How can a small protein grip a surface where charged side chains lie among oily ones? Oily groups gain from being buried, while charges give up their water reluctantly unless offered a partner. That is the problem posed by this site on large ribosomal subunit protein uL18 from Cytomitobacter.

The target sequence is: MSRLAISFCRRQQRRRYKLRLNNAGNRLRLSVFKSNKFIYAQAIDDANHITIASVSSNSKDFPKDSLKTYGMESFKWIGKQIADKLKAKNKTKIVFDIGGWKMHGCIKALADTARENGLEF

The binder is a nanobody, and its starting sequence is: QVQLVESGGGLVQAGGSLRLSCAASGFTLSGNSVRWYRQAPGKEREWVAAIGSSLSTTYYADSVKGRFTISRDNAKNTVYLQMNSLKPEDTAVYYCNVIFLINVLRGIYYWGQGTQVTVSA

Backbone model:
Amino acid sequence: MSRLAISFCRRQQRRRYKLRLNNAGNRLRLSVFKSNKFIYAQAIDDANHITIASVSSNSKDFPKDSLKTYGMESFKWIGKQIADKLKAKNKTKIVFDIGGWKMHGCIKALADTARENGLEF
Amino acid sequence: QVQLVESGGGLVQAGGSLRLSCAASGFTLSGNSVRWYRQAPGKEREWVAAIGSSLSTTYYADSVKGRFTISRDNAKNTVYLQMNSLKPEDTAVYYCNVIFLINVLRGIYYWGQGTQVTVSA
């Protein structure tokens, strides 16, 4: 396992540990993952071990004709779509989990859009 | 001190209109996103509408889309919710809030005290 992969796993584990300690309301965990080409978001109910909603830029619903599958606007699209799905289920209180990923402007864009569309975090 | 004060609520007959105001003091609303929520008796608080941190996009819950319009007047440090074609199910206490971010992933929500809207048949 490379040093980059070990560092990623350590950050992910530390962040998830802190999320569990601070999740007094049993909020859904909005987990964001990215690959070289695609972005993924899942809202996870850890108490019941189920995924409540998921969105990806690799899905049929993604507007490939107007958006790149990885970029600032695709992160905003992901933020809106996951917010819409959670609003439909009236489960809008979440904790944001970027795993082992480092904070940068695209993650901010997803978070800002999700908040503007009704998620509470 | 940060304060939000809602006003403009009241009793109105179905089909009528009201305009709610969310006036801020102690900080400038420009640069902050503002949200309207409502809570009907015996129900959980639900998100209604949002306006982005500048002259950005507006967002609406499906139950109010086409009937409610959120707007901001930065010169008056105020956000408005124009409510048209009101229905008895719109009866609720309406709250606005603003979020101050601790970081990209977490914020502190400041709530107003609410204004009552009652829609009679």

Residues are numbered sequentially along each chain, not by an antibody scheme, and all mutations are in the binder. Every structure and binding change here is computed, and none is measured in the lab. The starting design, which cannot be placed reliably on the target, serves as the current lead until a variant beats it.

## Trial 1: positions 52 and 105

Is predicted binding enhanced by changing glycine 52 to serine and leucine 105 to tyrosine? Yes, greatly, and both mutations carry forward. The binder now takes up a definite position. Tyr105, in the CDR3 loop, rests against the target's Phe96 and Ile98 and hydrogen-bonds to its Arg15, suiting an oily patch with a polar rim. Ser52, in CDR2, only grazes the target's Glu116. Because the mutations arrive together, neither can claim the credit.

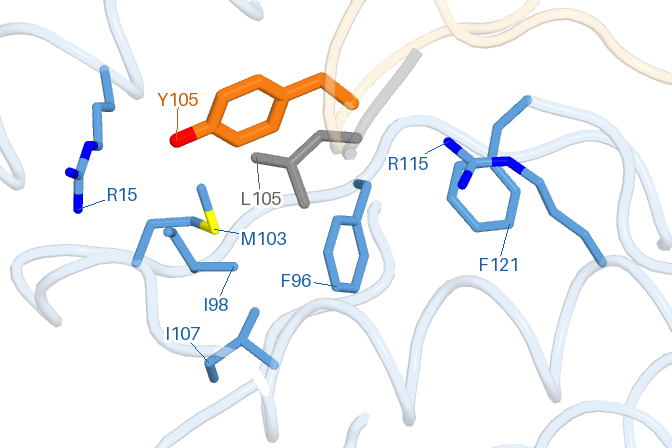
Leucine 105 to tyrosine, with the old side chain gray, the new one orange and target residues, including Arg15, Phe96 and Ile98, blue. Dashes in these pictures mark polar contacts in a single prediction; the discussion ignores those that don't recur across predictions.

## Trial 2: position 33

After serine 33 to asparagine, is the binder expected to bind more or less avidly? Much less avidly, it seems. In the current lead, Ser33 of CDR1 sits against the target's Glu116, whereas the variant finds no dependable position. Asparagine is also polar, so its extra bulk may be the trouble.

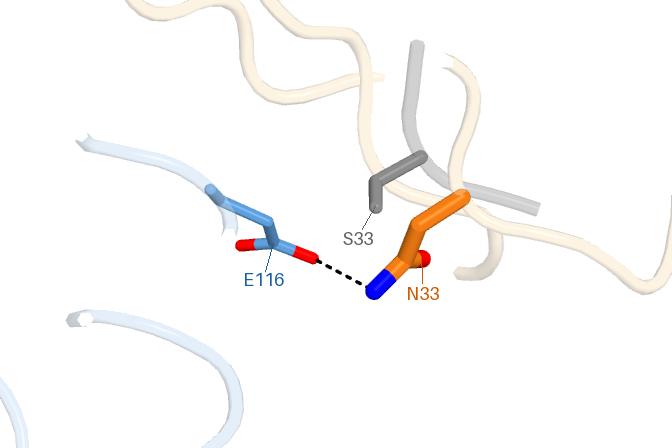
Serine 33 to asparagine, beside the target's Glu116.

## Trial 3: position 59

Does tyrosine 59 to glycine compromise predicted binding relative to the current lead? Yes, severely. Tyr59 of CDR2 lies across the target's helical residues Lys80, Glu116 and Asn117. Glycine removes that broad contact surface, which probably explains why the binder's placement becomes uncertain.

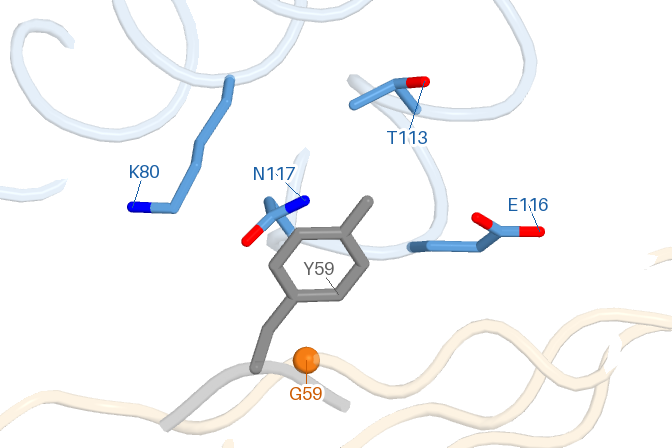
Tyrosine 59 to glycine, with the target's Lys80, Thr113, Glu116 and Asn117.

## Trial 4: position 107

Does computed binding rise after glycine 107 to alanine? Yes, it rises, and this variant becomes the current lead. This CDR3 residue keeps its backbone-to-backbone hydrogen bond with the target's Phe121, and now also touches the target's Arg115. The added methyl group plausibly fills a gap and steadies the loop.

Elsewhere, the binder's Ser33 gains a hydrogen bond to the target's Glu116, Arg35 gains one to the target's Arg115 backbone, and Tyr59 reaches the target's Thr113. The binder's Tyr109 gives up a bond to the target's Leu119 backbone.

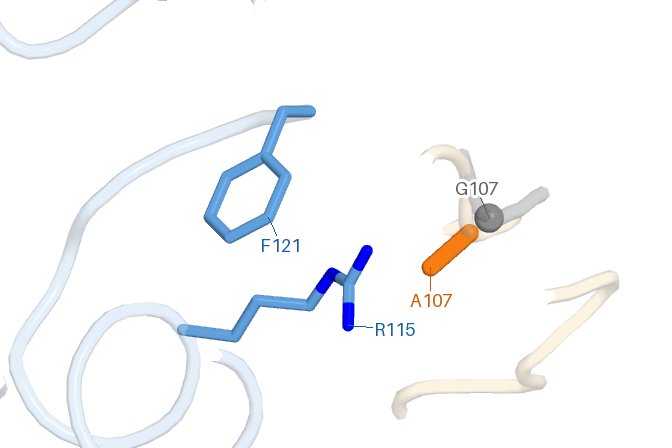
Glycine 107 to alanine, with the target's Arg115 and Phe121.

## Trial 5: position 105

Is the tyrosine 105 to glutamine variant worth synthesizing for tighter binding? Probably not, as predicted binding looks unchanged, and tyrosine stays. Glutamine loses the contacts with the target's Arg15 and Ile98, but still touches its Phe96 and hydrogen-bonds to that residue's backbone. The binder's Arg35 also bonds to the target's Leu119 backbone, and Val104 reaches the target's Lys108. These gains may offset the losses.

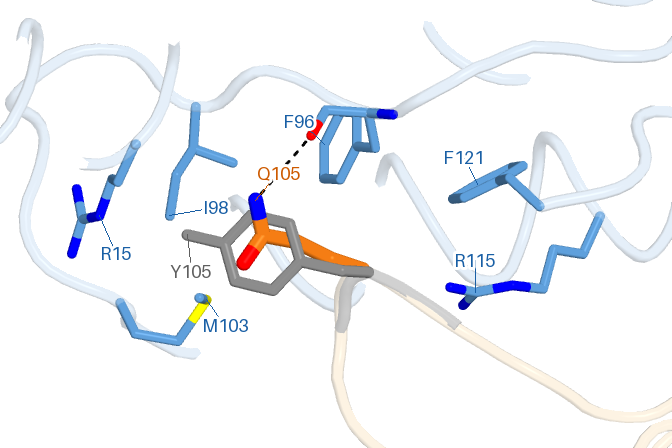
Tyrosine 105 to glutamine, with target residues including Arg15, Phe96 and Ile98.

## Trial 6: position 109

Does tyrosine 109 to arginine strengthen binding in the model? No, it becomes far weaker, with no convincing fit. Tyr109 of CDR3 leans on the target's Glu120 and hydrogen-bonds to its Arg115 and Phe121 backbone. Arginine might pair with the glutamate, but apparently cannot replace a rigid ring carrying a well-placed hydroxyl.

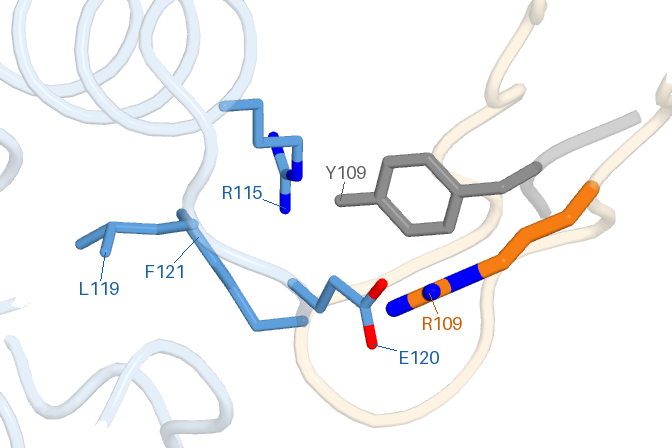
Tyrosine 109 to arginine, laid onto the earlier design's pose near the target's Arg115, Glu120 and Phe121.

## Trial 7: position 103

Is modelled binding enhanced by asparagine 103 to lysine? No, it is sharply diminished. Asn103 of CDR3 only brushes the target's Arg115, and lysine makes no lasting contact. The binder's Tyr105 also loses hold of the target's Arg15 and Ile98. So faint an original contact hardly explains the drop, though lysine may disturb the loop or be repelled by the arginine.

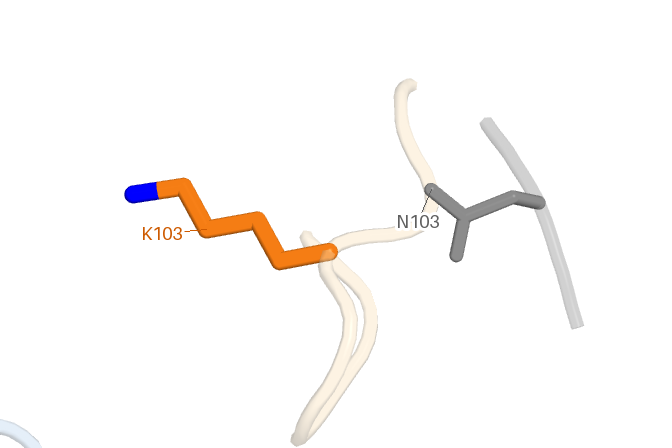
Asparagine 103 to lysine, with the old binder laid onto the new pose and no target residue close enough to draw.

## Trial 8: position 59

After tyrosine 59 to arginine, is binding predicted to be more or less avid? Far less avid. The binder's Tyr59 covers the target's Lys80, Thr113 and Asn117, while the arginine variant cannot be placed with confidence. As with glycine, the missing ring is a likely cause, and a positive charge near the target's lysine may add to it.

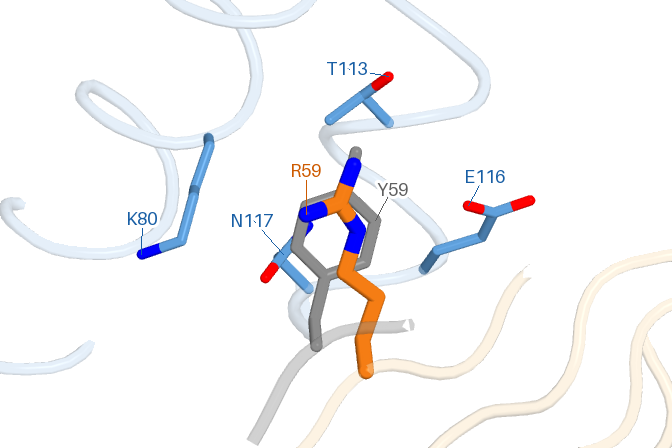
Tyrosine 59 to arginine, with the target's Lys80, Thr113, Glu116 and Asn117.

## Trial 9: position 109

Does tyrosine 109 to lysine compromise expected binding? Yes, heavily, leaving the binder without a settled position. Like arginine, flexible lysine seems unable to reproduce tyrosine's contacts with the target's Arg115, Glu120 and Phe121. Offering the glutamate an opposite charge is evidently not enough.

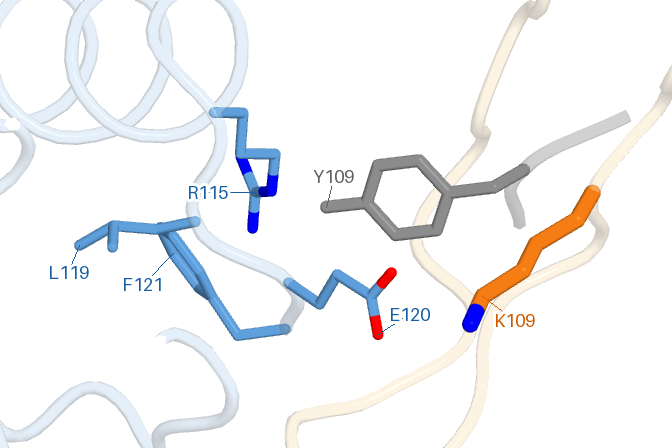
Tyrosine 109 to lysine, laid onto the earlier design's pose near the target's Arg115, Glu120 and Phe121.

## Trial 10: positions 33 and 105

Does predicted binding rise after serine 33 to isoleucine with tyrosine 105 to phenylalanine? No, it falls steeply, and no reliable complex emerges. Each mutation removes a hydroxyl from a position that was hydrogen-bonding, Ser33 to the target's Glu116 and Tyr105 to its Arg15. Since glutamine is tolerated at 105 and asparagine is not at 33, suspicion falls on isoleucine, although this trial cannot separate the two.

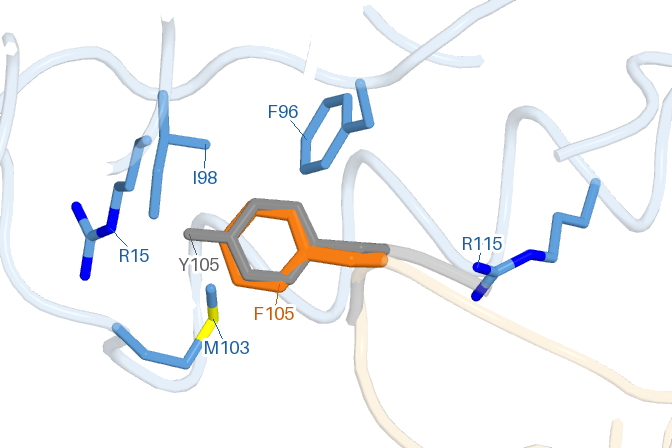
Tyrosine 105 to phenylalanine, with target residues including Arg15, Phe96 and Ile98.

## Trial 11: position 104

Is valine 104 to asparagine worth synthesizing for a tighter binder? No, it is predicted to bind far worse, and its placement is unresolved. Val104 of CDR3 nestles against the target's Phe96 and Met103 while its backbone hydrogen-bonds to the target's Arg115. A polar amide is probably costly to bury among those oily side chains.

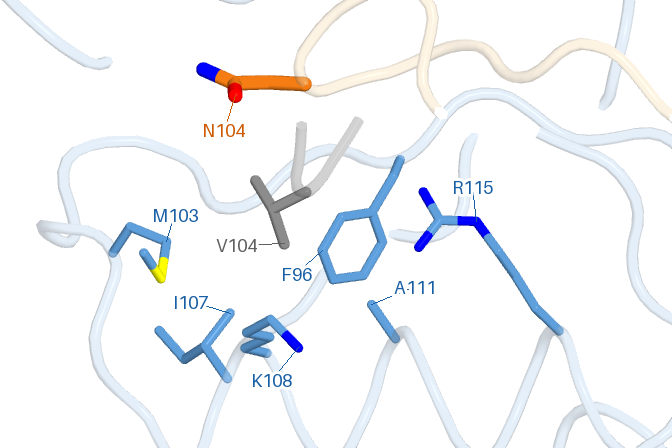
Valine 104 to asparagine, laid onto the earlier design's pose near target residues including Phe96, Met103 and Arg115.

## Trial 12: positions 99 and 107

Do isoleucine 99 to threonine and alanine 107 to proline strengthen computed binding? No, it weakens drastically, with no trustworthy arrangement left. Ile99 of CDR3 presses on the target's Arg115 and Glu116, and threonine offers less nonpolar surface. Proline lacks a backbone NH and could disrupt the pairing of the binder's Ala107 with the target's Phe121. Either mutation, or both, could be responsible.

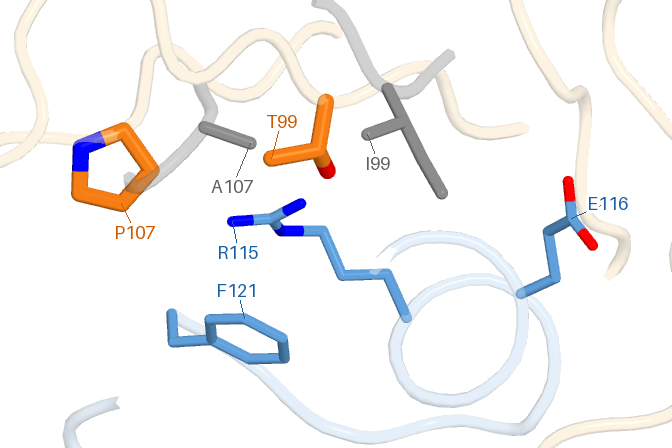
Isoleucine 99 to threonine and alanine 107 to proline, laid onto the earlier design's pose near the target's Arg115, Glu116 and Phe121.

## Trial 13: position 105

Is predicted binding enhanced by tyrosine 105 to phenylalanine alone? No, it is essentially unaltered, so the current lead stands. The ring still meets the target's Phe96 and Ile98, and the binder's Val104 picks up the target's Lys108. The lost hydrogen bond to the target's Arg15 thus appears dispensable, which points to isoleucine 33 as the problem in trial 10.

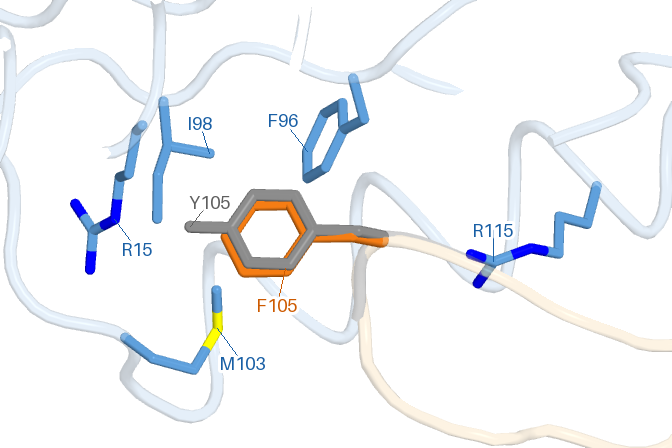
Tyrosine 105 to phenylalanine, with the target's Arg15, Phe96, Ile98, Met103 and Arg115.

## Trial 14: positions 59 and 109

After tyrosine 59 to leucine and tyrosine 109 to isoleucine, does the modelled binder bind more or less avidly? Far less avidly, and without a clear position. One ring lay on the target's Lys80, Thr113 and Asn117, the other among its Arg115, Glu120 and Phe121. Branched, oily side chains offer neither a flat face nor a hydroxyl, though the loss cannot be assigned to either position.

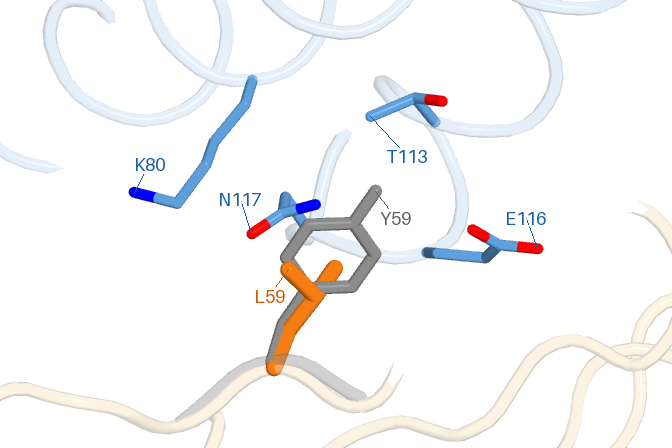
Tyrosine 59 to leucine, laid onto the earlier design's pose near the target's Lys80, Thr113, Glu116 and Asn117.

## Trial 15: position 109

Does tyrosine 109 to methionine compromise predicted binding? Yes, badly. Methionine merely skims the target's Leu119, Glu120 and Phe121, and tyrosine's hydrogen bonds disappear. The binder's Ile99 loses the target's Glu116, while Leu101 gains the target's Lys108. Methionine is neutral, so the common fault at position 109 is more likely the loss of tyrosine's ring and hydroxyl than added charge.

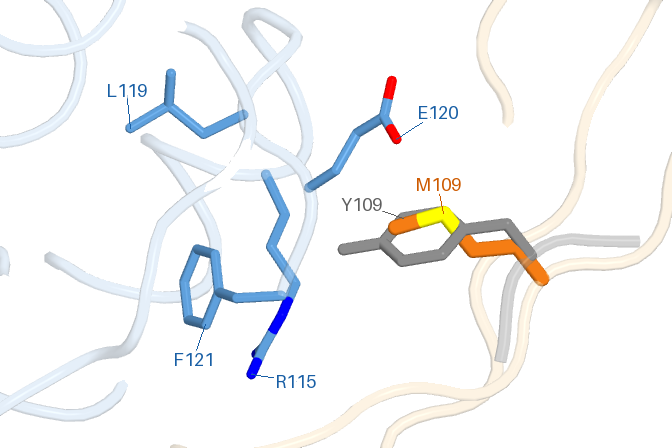
Tyrosine 109 to methionine, with the target's Arg115, Leu119, Glu120 and Phe121.

## Trial 16: positions 101 and 105

Does computed binding rise after leucine 101 to methionine with tyrosine 105 to phenylalanine? No, it stays flat, and neither is kept. In CDR3, Met101 trades leucine's contact with the target's Arg115 for its Lys108 and Asp112. Phe105 touches the target's Phe96, Ile98 and Met103 but cannot bond to its Arg15. The binder's Asn103 backbone now bonds to the target's Arg115, and Val104 meets the target's Lys108 and Ala111. Added contacts need not mean a better design.

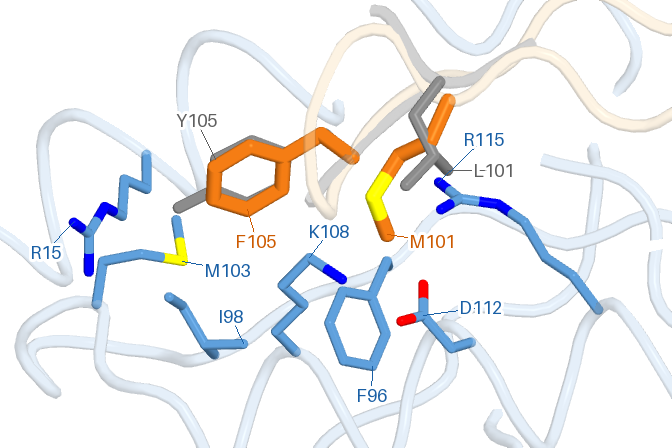
Leucine 101 to methionine and tyrosine 105 to phenylalanine, with target residues including Phe96, Ile98, Lys108 and Asp112.

## Trial 17: positions 101 and 109

Is a variant with leucine 101 to tryptophan and tyrosine 109 to proline worth synthesizing? No, its predicted binding is far worse and its position doubtful. Tryptophan may crowd the spot where leucine meets the target's Arg115, while proline cannot make tyrosine's bonds to the target's Arg115 and Phe121. Given the other trials at 109, proline could suffice, so tryptophan's own effect is unknown.

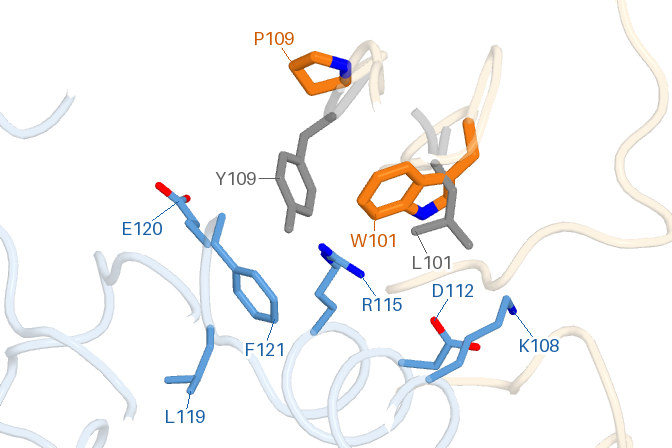
Leucine 101 to tryptophan and tyrosine 109 to proline, laid onto the earlier design's pose near target residues including Asp112, Arg115 and Glu120.

## Trial 18: position 101

Does leucine 101 to valine strengthen predicted binding? Yes, it does, and valine is kept. Where leucine rested on the target's Arg115, valine makes only glancing contact with that residue and the target's Asp112. The binder's Val104 gains the target's Ile107 and Lys108, and the Asn103 backbone bonds to the target's Arg115. Meanwhile the binder's Trp47 eases off the target's Glu116, and Tyr59 leaves the target's Thr113. The shorter side chain may let the loop seat better, but similar gains brought no benefit in trial 16, so the contacts are only a partial explanation.

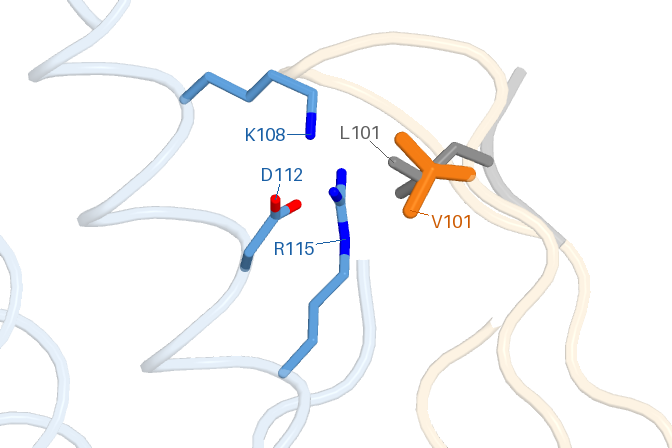
Leucine 101 to valine, with the target's Lys108, Asp112 and Arg115.

## What this target wants

The best design overall comes from trial 18 and carries glycine 52 to serine, leucine 101 to valine, leucine 105 to tyrosine and glycine 107 to alanine. It has a confidently modelled interface and is predicted to bind far better than the start.

Its sequence is: QVQLVESGGGLVQAGGSLRLSCAASGFTLSGNSVRWYRQAPGKEREWVAAISSSLSTTYYADSVKGRFTISRDNAKNTVYLQMNSLKPEDTAVYYCNVIFVINVYRAIYYWGQGTQVTVSA

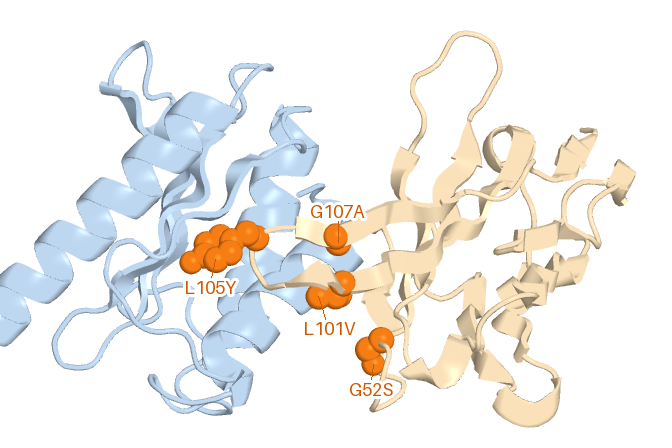
The whole final complex, with the target pale blue, the binder pale orange and the side chains that differ from the start as orange spheres.

The predictions favor a binder that surrounds the target's Arg115 and Glu116. Small, polar Ser33 hydrogen-bonds to the glutamate, and the binder's Arg35, Trp47, Ala50 and Ile99 also gather around this pair. Of those four, only Ile99 is varied, and never alone.

They favor tyrosine at binder position 59, against the target's Lys80 and Asn117, and at 109, beside its Arg115, Glu120 and Phe121. Within CDR3, they prefer compact valine at 101, asparagine at 103, and nonpolar valine at 104 for the target's Phe96, Met103 and Ile107. Alanine at 107 adds contact while preserving the backbone bond to the target's Phe121. Binder position 105 is more forgiving, with tyrosine, phenylalanine and glutamine faring alike.

The predictions disfavor larger side chains at 33, lysine at 103, a polar amide at 104, and every replacement tried for Tyr59 or Tyr109, including positive charges placed near the target's glutamates.